Interviewer: How does a small helical binder grip a site made largely of loops, where aromatic rings and prolines lie among charged side chains? That is the problem this DUF1569 domain-containing protein from Bacteroidota poses for a 63-residue minibinder.

The target is: MENKLAFLKDQFVPLLQQIPSDTLPHWGKMTLQQMAEHFSDYVRIASGKTIVRELVTPADQLPRAQAFLQSDKPFKENTPNPLMPEVPAPVRHRTIGAAFAELQEELDDFVHRFEANPHLLTLNPFFGELNYQMNVQLLYKHAVHHLRQFGVTVA

The starting binder is: MTIEEQIEWYIANLDNFSLEQMFTAVQQLAYFRRQAEKAGGNEKLEGLVEKMNRKIKEVMRRR

Predicted complex (target, then binder):
Amino acid sequence: MENKLAFLKDQFVPLLQQIPSDTLPHWGKMTLQQMAEHFSDYVRIASGKTIVRELVTPADQLPRAQAFLQSDKPFKENTPNPLMPEVPAPVRHRTIGAAFAELQEELDDFVHRFEANPHLLTLNPFFGELNYQMNVQLLYKHAVHHLRQFGVTVA
Amino acid sequence: MTIEEQIEWYIANLDNFSLEQMFTAVQQLAYFRRQAEKAGGNEKLEGLVEKMNRKIKEVMRRR
């Protein structure tokens, strides 16, 4: 957990800032700014600022979903096939710099919320109730996935 | 592709989704639900959203 948390806190947004703002994704239809704002939405769910109202995954399938989350398996690059429709949400910020600033703020708030309440559980509509370690794992998988989407490999 | 057509695509193709692809489908369902709420009173769109939700649950139970 510690290395992944440090990556999210201190390295992820600086790496995004090094990517030219007009870089095209290797898959999918998001611009870099749309991805950054999409990631802020992931972080708000993880921190509990966004309240999820329904668990979609059936209860008897949660252990399998959580086992994937705990594994080292990455998210797949082209999911589920090239014809799968994607509808990126419109950007909220006038500049990509403001989108990156929001993302860093949400990551800082995520850490502060869990440090203030180490037993906090936050509901994910697919993975169920997640503790701090599981939320860090999920955000890390997303960060690596989206960095690869924009041509950045994380060792 | 309209939102209705996108939902119909998911309903038709979910049987072949992996676990990771189901996670993506759940994220897309959340987006479609927000669009249905903004539209307000669009019974066809609301019905498609709920049909997709049921289909996701059915497919996941078979895994």

Designer: All structures and binding outcomes here are computed predictions, not measurements. Each mutant is built on and compared with the best design so far, which I call the reference.

Interviewer: Can L to F at position 19 out-bind the starting design?

Designer: Yes, it is predicted to. On the binder's second helix, L19 rests against the target's R64 and F126. Phenylalanine also reaches Q61 and A65, so the larger ring probably fills this spot better. Binder M60 loses touch with target Q61, while a like-charge encounter between binder R63 and target R64 disappears. This becomes the reference.

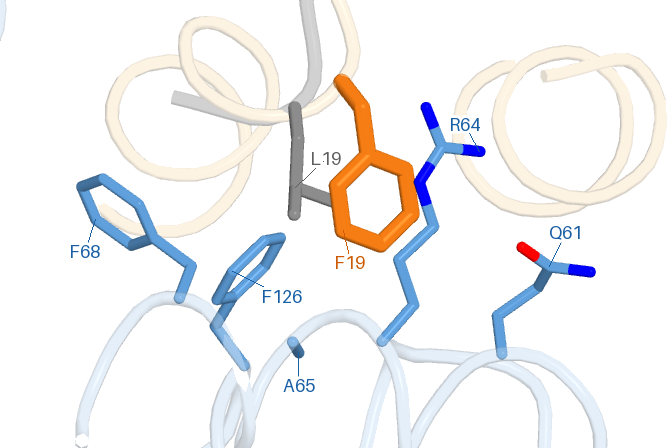
L to F at position 19, with the old side chain gray, the new one orange, and target Q61, R64, A65, F68 and F126 blue. In every panel, a dashed line is a polar contact in that particular model; the discussion ignores those that don't recur across predictions.

Interviewer: What's the verdict on F to Y at position 19?

Designer: Unfavorable, with far weaker predicted binding. The binder has no reliable placement. The added hydroxyl may be crowded, or buried without a partner, where the ring meets target A65 and F126.

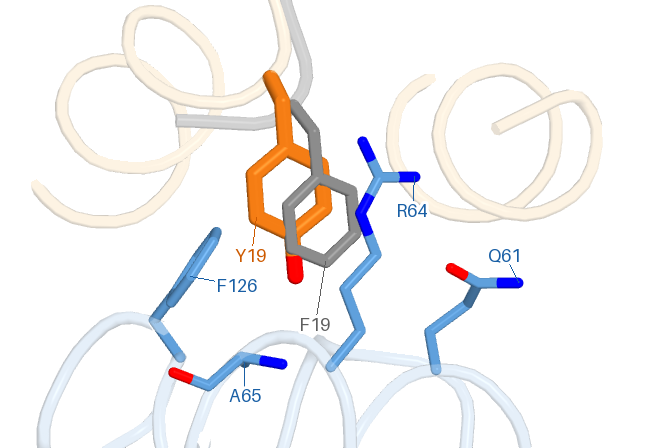
F to Y at position 19, beside target Q61, R64, A65 and F126.

Interviewer: Is W to Y at position 9, with F to D at position 19, a gain, a loss or neutral?

Designer: A large predicted loss, with no dependable pose. In the reference, W9 on the first helix lies against target N81, L83, M84 and P85. Tyrosine offers less surface, and aspartate puts charge where F19 packs. Either could hurt.

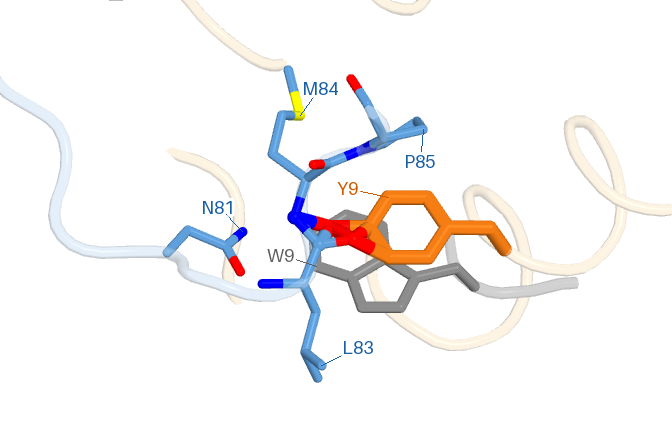
W to Y at position 9, beside target N81, L83, M84 and P85.

Interviewer: How would you categorise Q to N at position 6?

Designer: As affinity-reducing, by prediction. Both side chains touch target P85 and V87 from the first helix, so the contacts don't explain the drop.

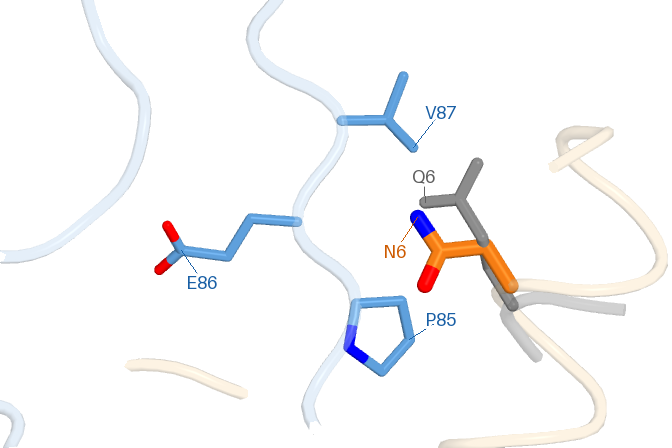
Q to N at position 6, near target P85, E86 and V87.

Interviewer: Can F to Y at position 19, with T to V at position 24, beat the reference?

Designer: No, it is predicted to fall far short, and its placement is uncertain. Binder T24 only grazes target M84 in the reference. Tyrosine at 19 does comparable damage alone, so valine's own effect is unclear.

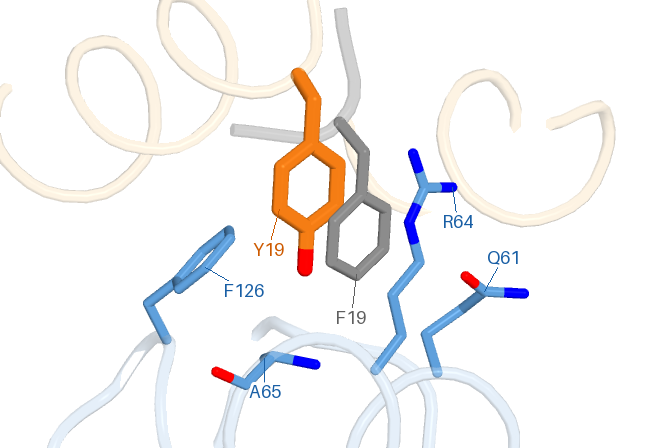
F to Y at position 19, among target Q61, R64, A65 and F126.

Interviewer: And the verdict on F to Y at position 19 with N to R at position 53?

Designer: Unfavorable: modelled binding is far weaker. N53, on the binder's third helix, hydrogen-bonds to target E54. Arginine could in principle pair with that acid, but with tyrosine at 19 no convincing complex emerges.

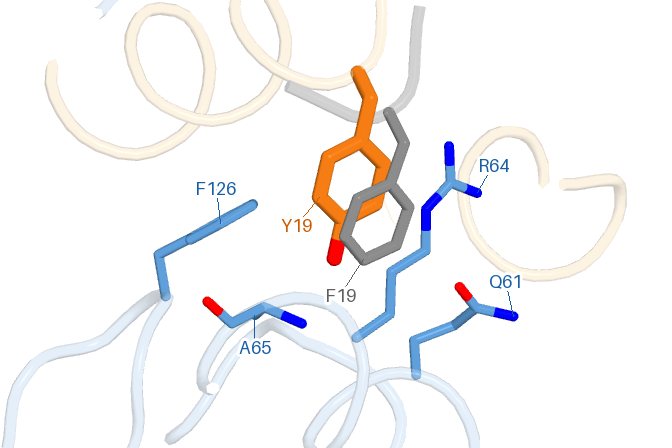
F to Y at position 19, with target Q61, R64, A65 and F126.

Interviewer: How would you label Q to M at position 21 with L to I at position 29?

Designer: A predicted loss. Both sit on the second helix. Methionine gives up glutamine's contact with target P80, and isoleucine only brushes target V56, perhaps because it branches closer to the backbone than leucine. Binder M60 regains target Q61, but binder E20 loses target F68. Neither swap can be singled out.

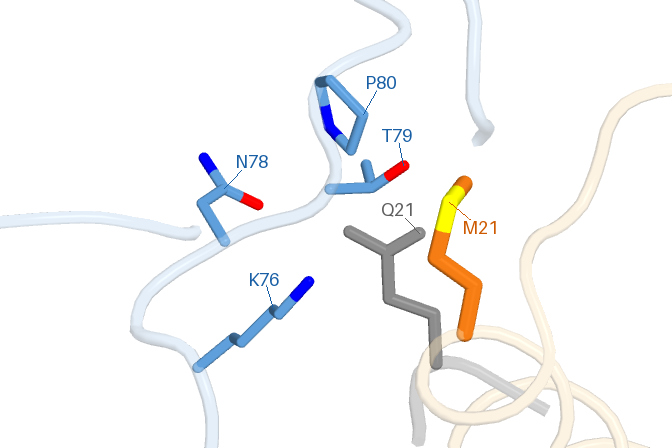
Q to M at position 21, near target K76, N78, T79 and P80.

Interviewer: Which category fits F to G at position 19?

Designer: Strongly affinity-reducing in the prediction, with no settled pose. Glycine removes the side chain that meets target Q61, R64, A65 and F126, and may also loosen the helix.

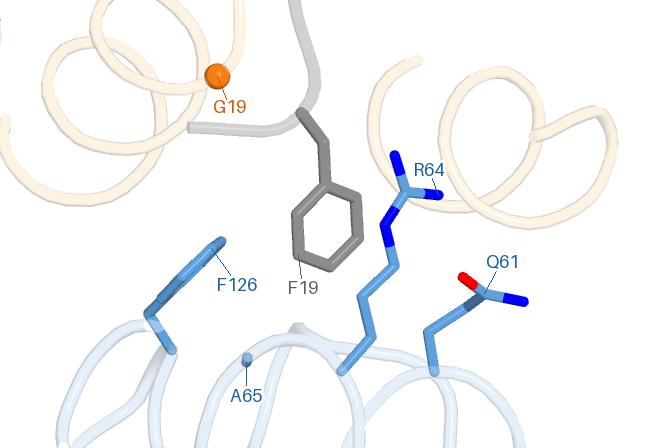
F to G at position 19, laid onto the earlier design's pose beside target Q61, R64, A65 and F126.

Interviewer: Can E to S at position 37 out-bind the reference?

Designer: No, the prediction is a tie, so the reference stays. Serine loses the salt bridge from the second helix to the target's R53. That pair apparently adds little, as is common when water competes for the charges.

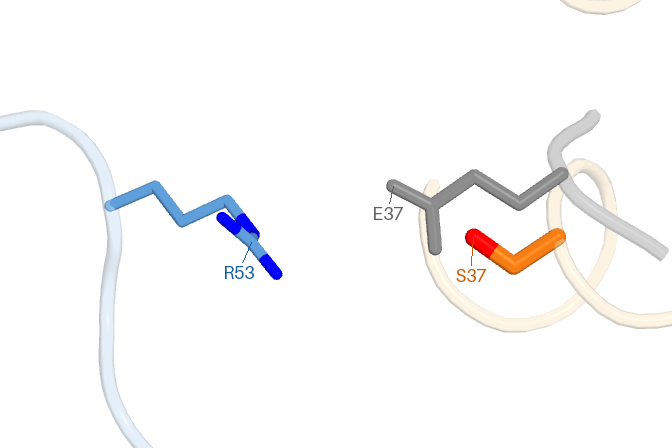
E to S at position 37, with target R53.

Interviewer: What's the verdict on F to D at position 19 with K to A at position 57?

Designer: Unfavorable, with much weaker expected binding and no trustworthy pose. Besides losing the ring at 19, the binder loses a third-helix lysine that pairs with target E54 and leans on V56. The costs can't be separated.

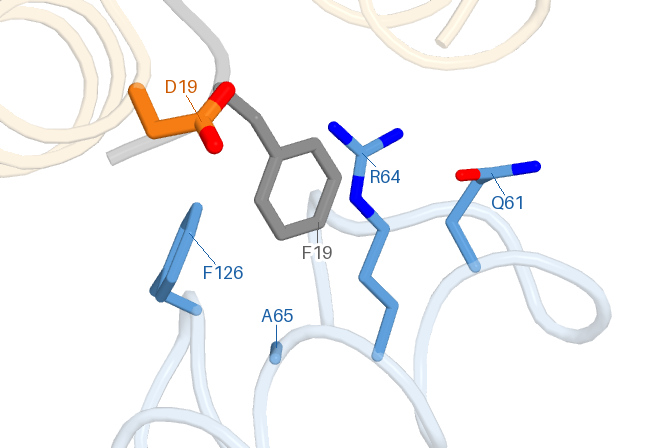
F to D at position 19, overlaid on the earlier design's pose near target Q61, R64, A65 and F126.

Interviewer: Gain, loss or neutral for Q to L at position 21?

Designer: Neutral, as modelled, and not kept. Leucine touches target P80 as glutamine does, suggesting that this contact doesn't need the amide.

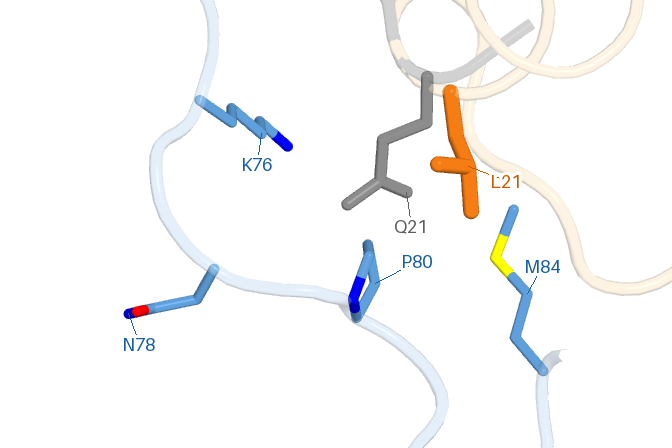
Q to L at position 21, near target K76, N78, P80 and M84.

Interviewer: How do you categorise F to Y at position 23 with R to Q at position 33?

Designer: As affinity-enhancing, by prediction. Both are on the second helix. Y23 keeps the ring's contacts with target F75, F126, F127 and H142, and adds a hydrogen bond to H142. Q33 drops arginine's salt bridge to target E54, and binder Q27 stops packing against target Y42. The new bond plausibly outweighs those losses, though the swaps aren't isolated. Both enter the reference.

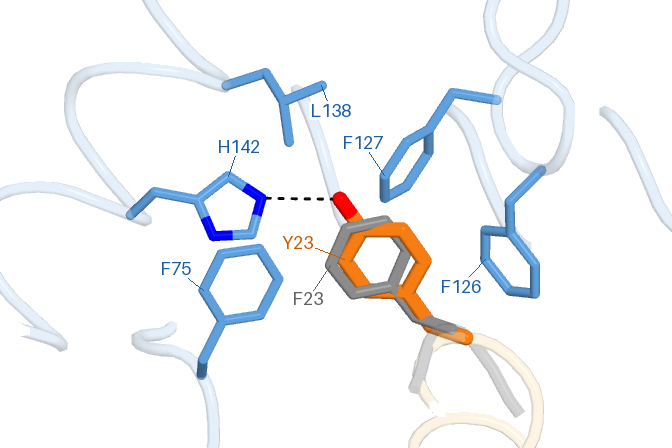
F to Y at position 23, among target F75, F126, F127, L138 and H142.

Interviewer: Can W to Y at position 9, with Y to F at position 23, do better than that?

Designer: No, its computed binding falls far short. F23 cannot hydrogen-bond to target H142. Y9 still touches target L83, M84 and P85, but bonds to the backbone of P82, whereas W9 bonds to that of L83. Binder E20 also loses target F68 and K73. Extra packing elsewhere against L83 and M84 evidently doesn't compensate.

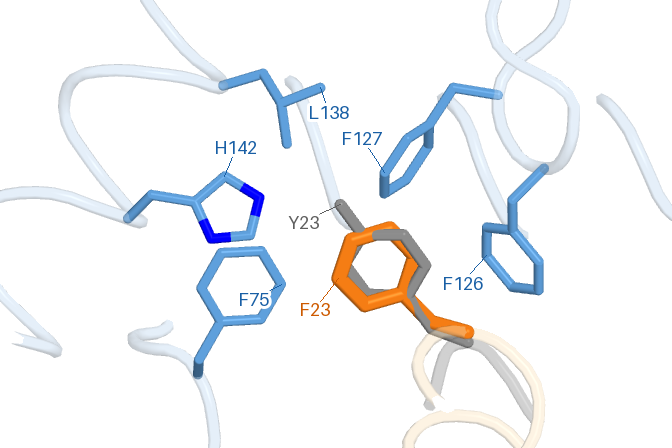
Y to F at position 23, among target F75, F126, F127, L138 and H142.

Interviewer: Your verdict on Q to V at position 6 with Q to Y at position 27?

Designer: Unfavorable: far weaker predicted binding. Valine keeps the contacts with target P85 and V87. On the second helix, tyrosine trades glutamine's hydrogen bond to target Y42 for packing, and binder W9 loses its hold on target L83. The bulkier ring may shift the binder, but valine could contribute too.

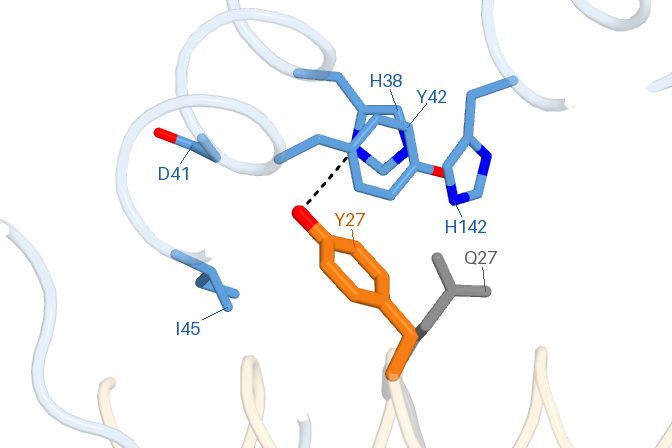
Q to Y at position 27, near target H38, D41, Y42, I45 and H142.

Interviewer: What label goes on M to L at position 60 with R to M at position 63?

Designer: A predicted gain. On the third helix, L60 keeps target P58, gives up T57 and F126, and makes a backbone hydrogen bond to Q61. In the tail, where arginine only skims target Q61 and R64, M63 makes a backbone hydrogen bond to R64. Binder E20 gains target F75 and the K76 backbone but loses K73, and binder Q27 loses its bond to Y42. Removing positive charge near R64 may help the tail settle, though the credit can't be divided. Both swaps carry forward.

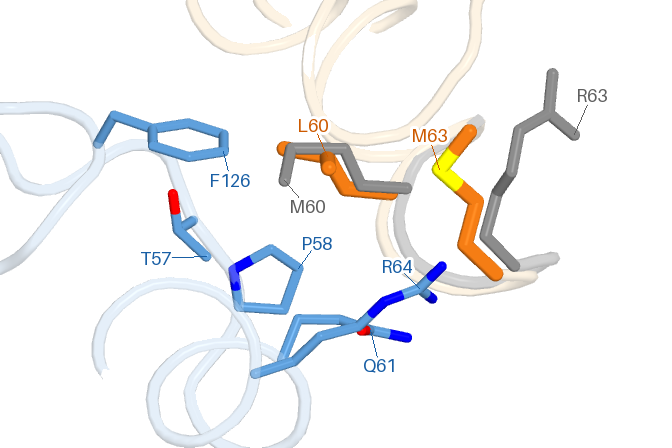
M to L at position 60 and R to M at position 63, with target T57, P58, Q61, R64 and F126.

Interviewer: Which category for Q to R at position 6 with F to N at position 19?

Designer: Sharply affinity-reducing, as computed, with no clear placement. Arginine brings charge toward target P85 and V87, while a small amide replaces the ring against target F126. The other mutants at 19 make asparagine the likelier cause.

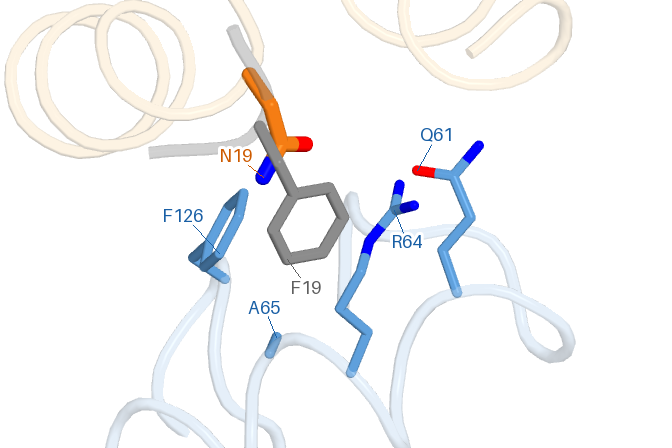
F to N at position 19, beside target Q61, R64, A65 and F126.

Interviewer: Can Q to M at position 21, with N to K at position 53, out-bind the reference?

Designer: No, it ties in the prediction. Position 21 exchanges a glancing touch on target P80 for one on M84. Lysine turns the hydrogen bond with target E54 into a salt bridge, with no apparent net benefit. Neither is kept.

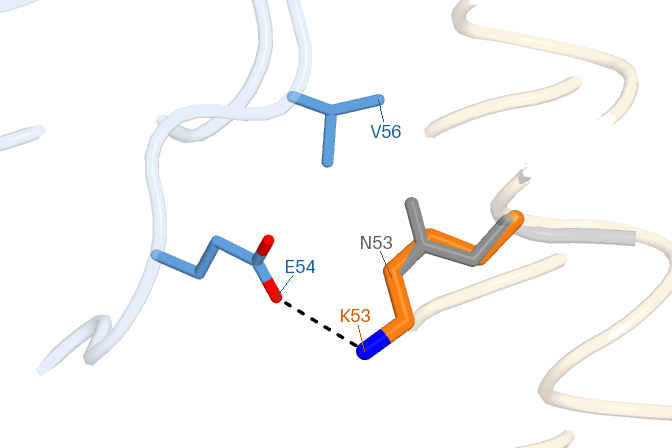
N to K at position 53, beside target E54 and V56.

Interviewer: Which design is best overall?

Designer: The one carrying F19, Y23, Q33, L60 and M63. Its interface is confidently modelled, and its predicted binding is far better than the starting design's.

Its sequence is: MTIEEQIEWYIANLDNFSFEQMYTAVQQLAYFQRQAEKAGGNEKLEGLVEKMNRKIKEVLRRM

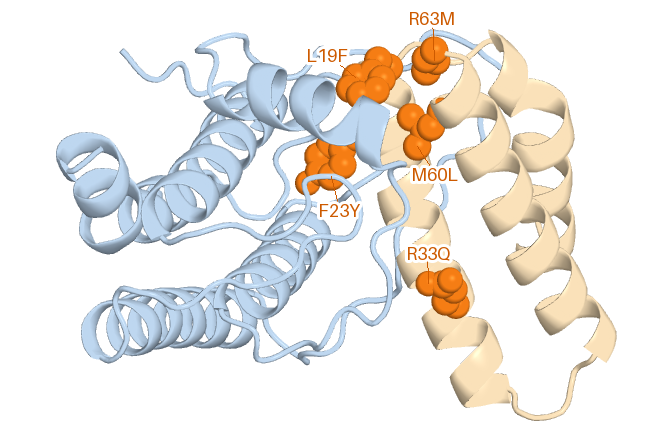
The final complex, with the target pale blue, the binder pale orange, and side chains that differ from the start as orange spheres.

Interviewer: What does this target want from a binder?

Designer: The predictions favor two distinct aromatics on the second helix. Position 19 does best with phenylalanine, ahead of leucine. Avoid tyrosine and glycine there, and probably aspartate and asparagine, which appear only alongside other swaps. Position 23 appears to suit tyrosine, whose hydroxyl finds a partner in target H142.

Around them, the predictions favor keeping binder W9 and Q6 against the target loop from L83 to V87, binder V26, I56 and K57 against target V56, and the uncharged L60 and M63 together near target P58, Q61 and R64. Be wary of shortening Q6 or putting a large ring at 27. Salt bridges from positions 33, 37 and 53 seem to matter less than well-fitted packing and hydrogen bonds with a partner in reach.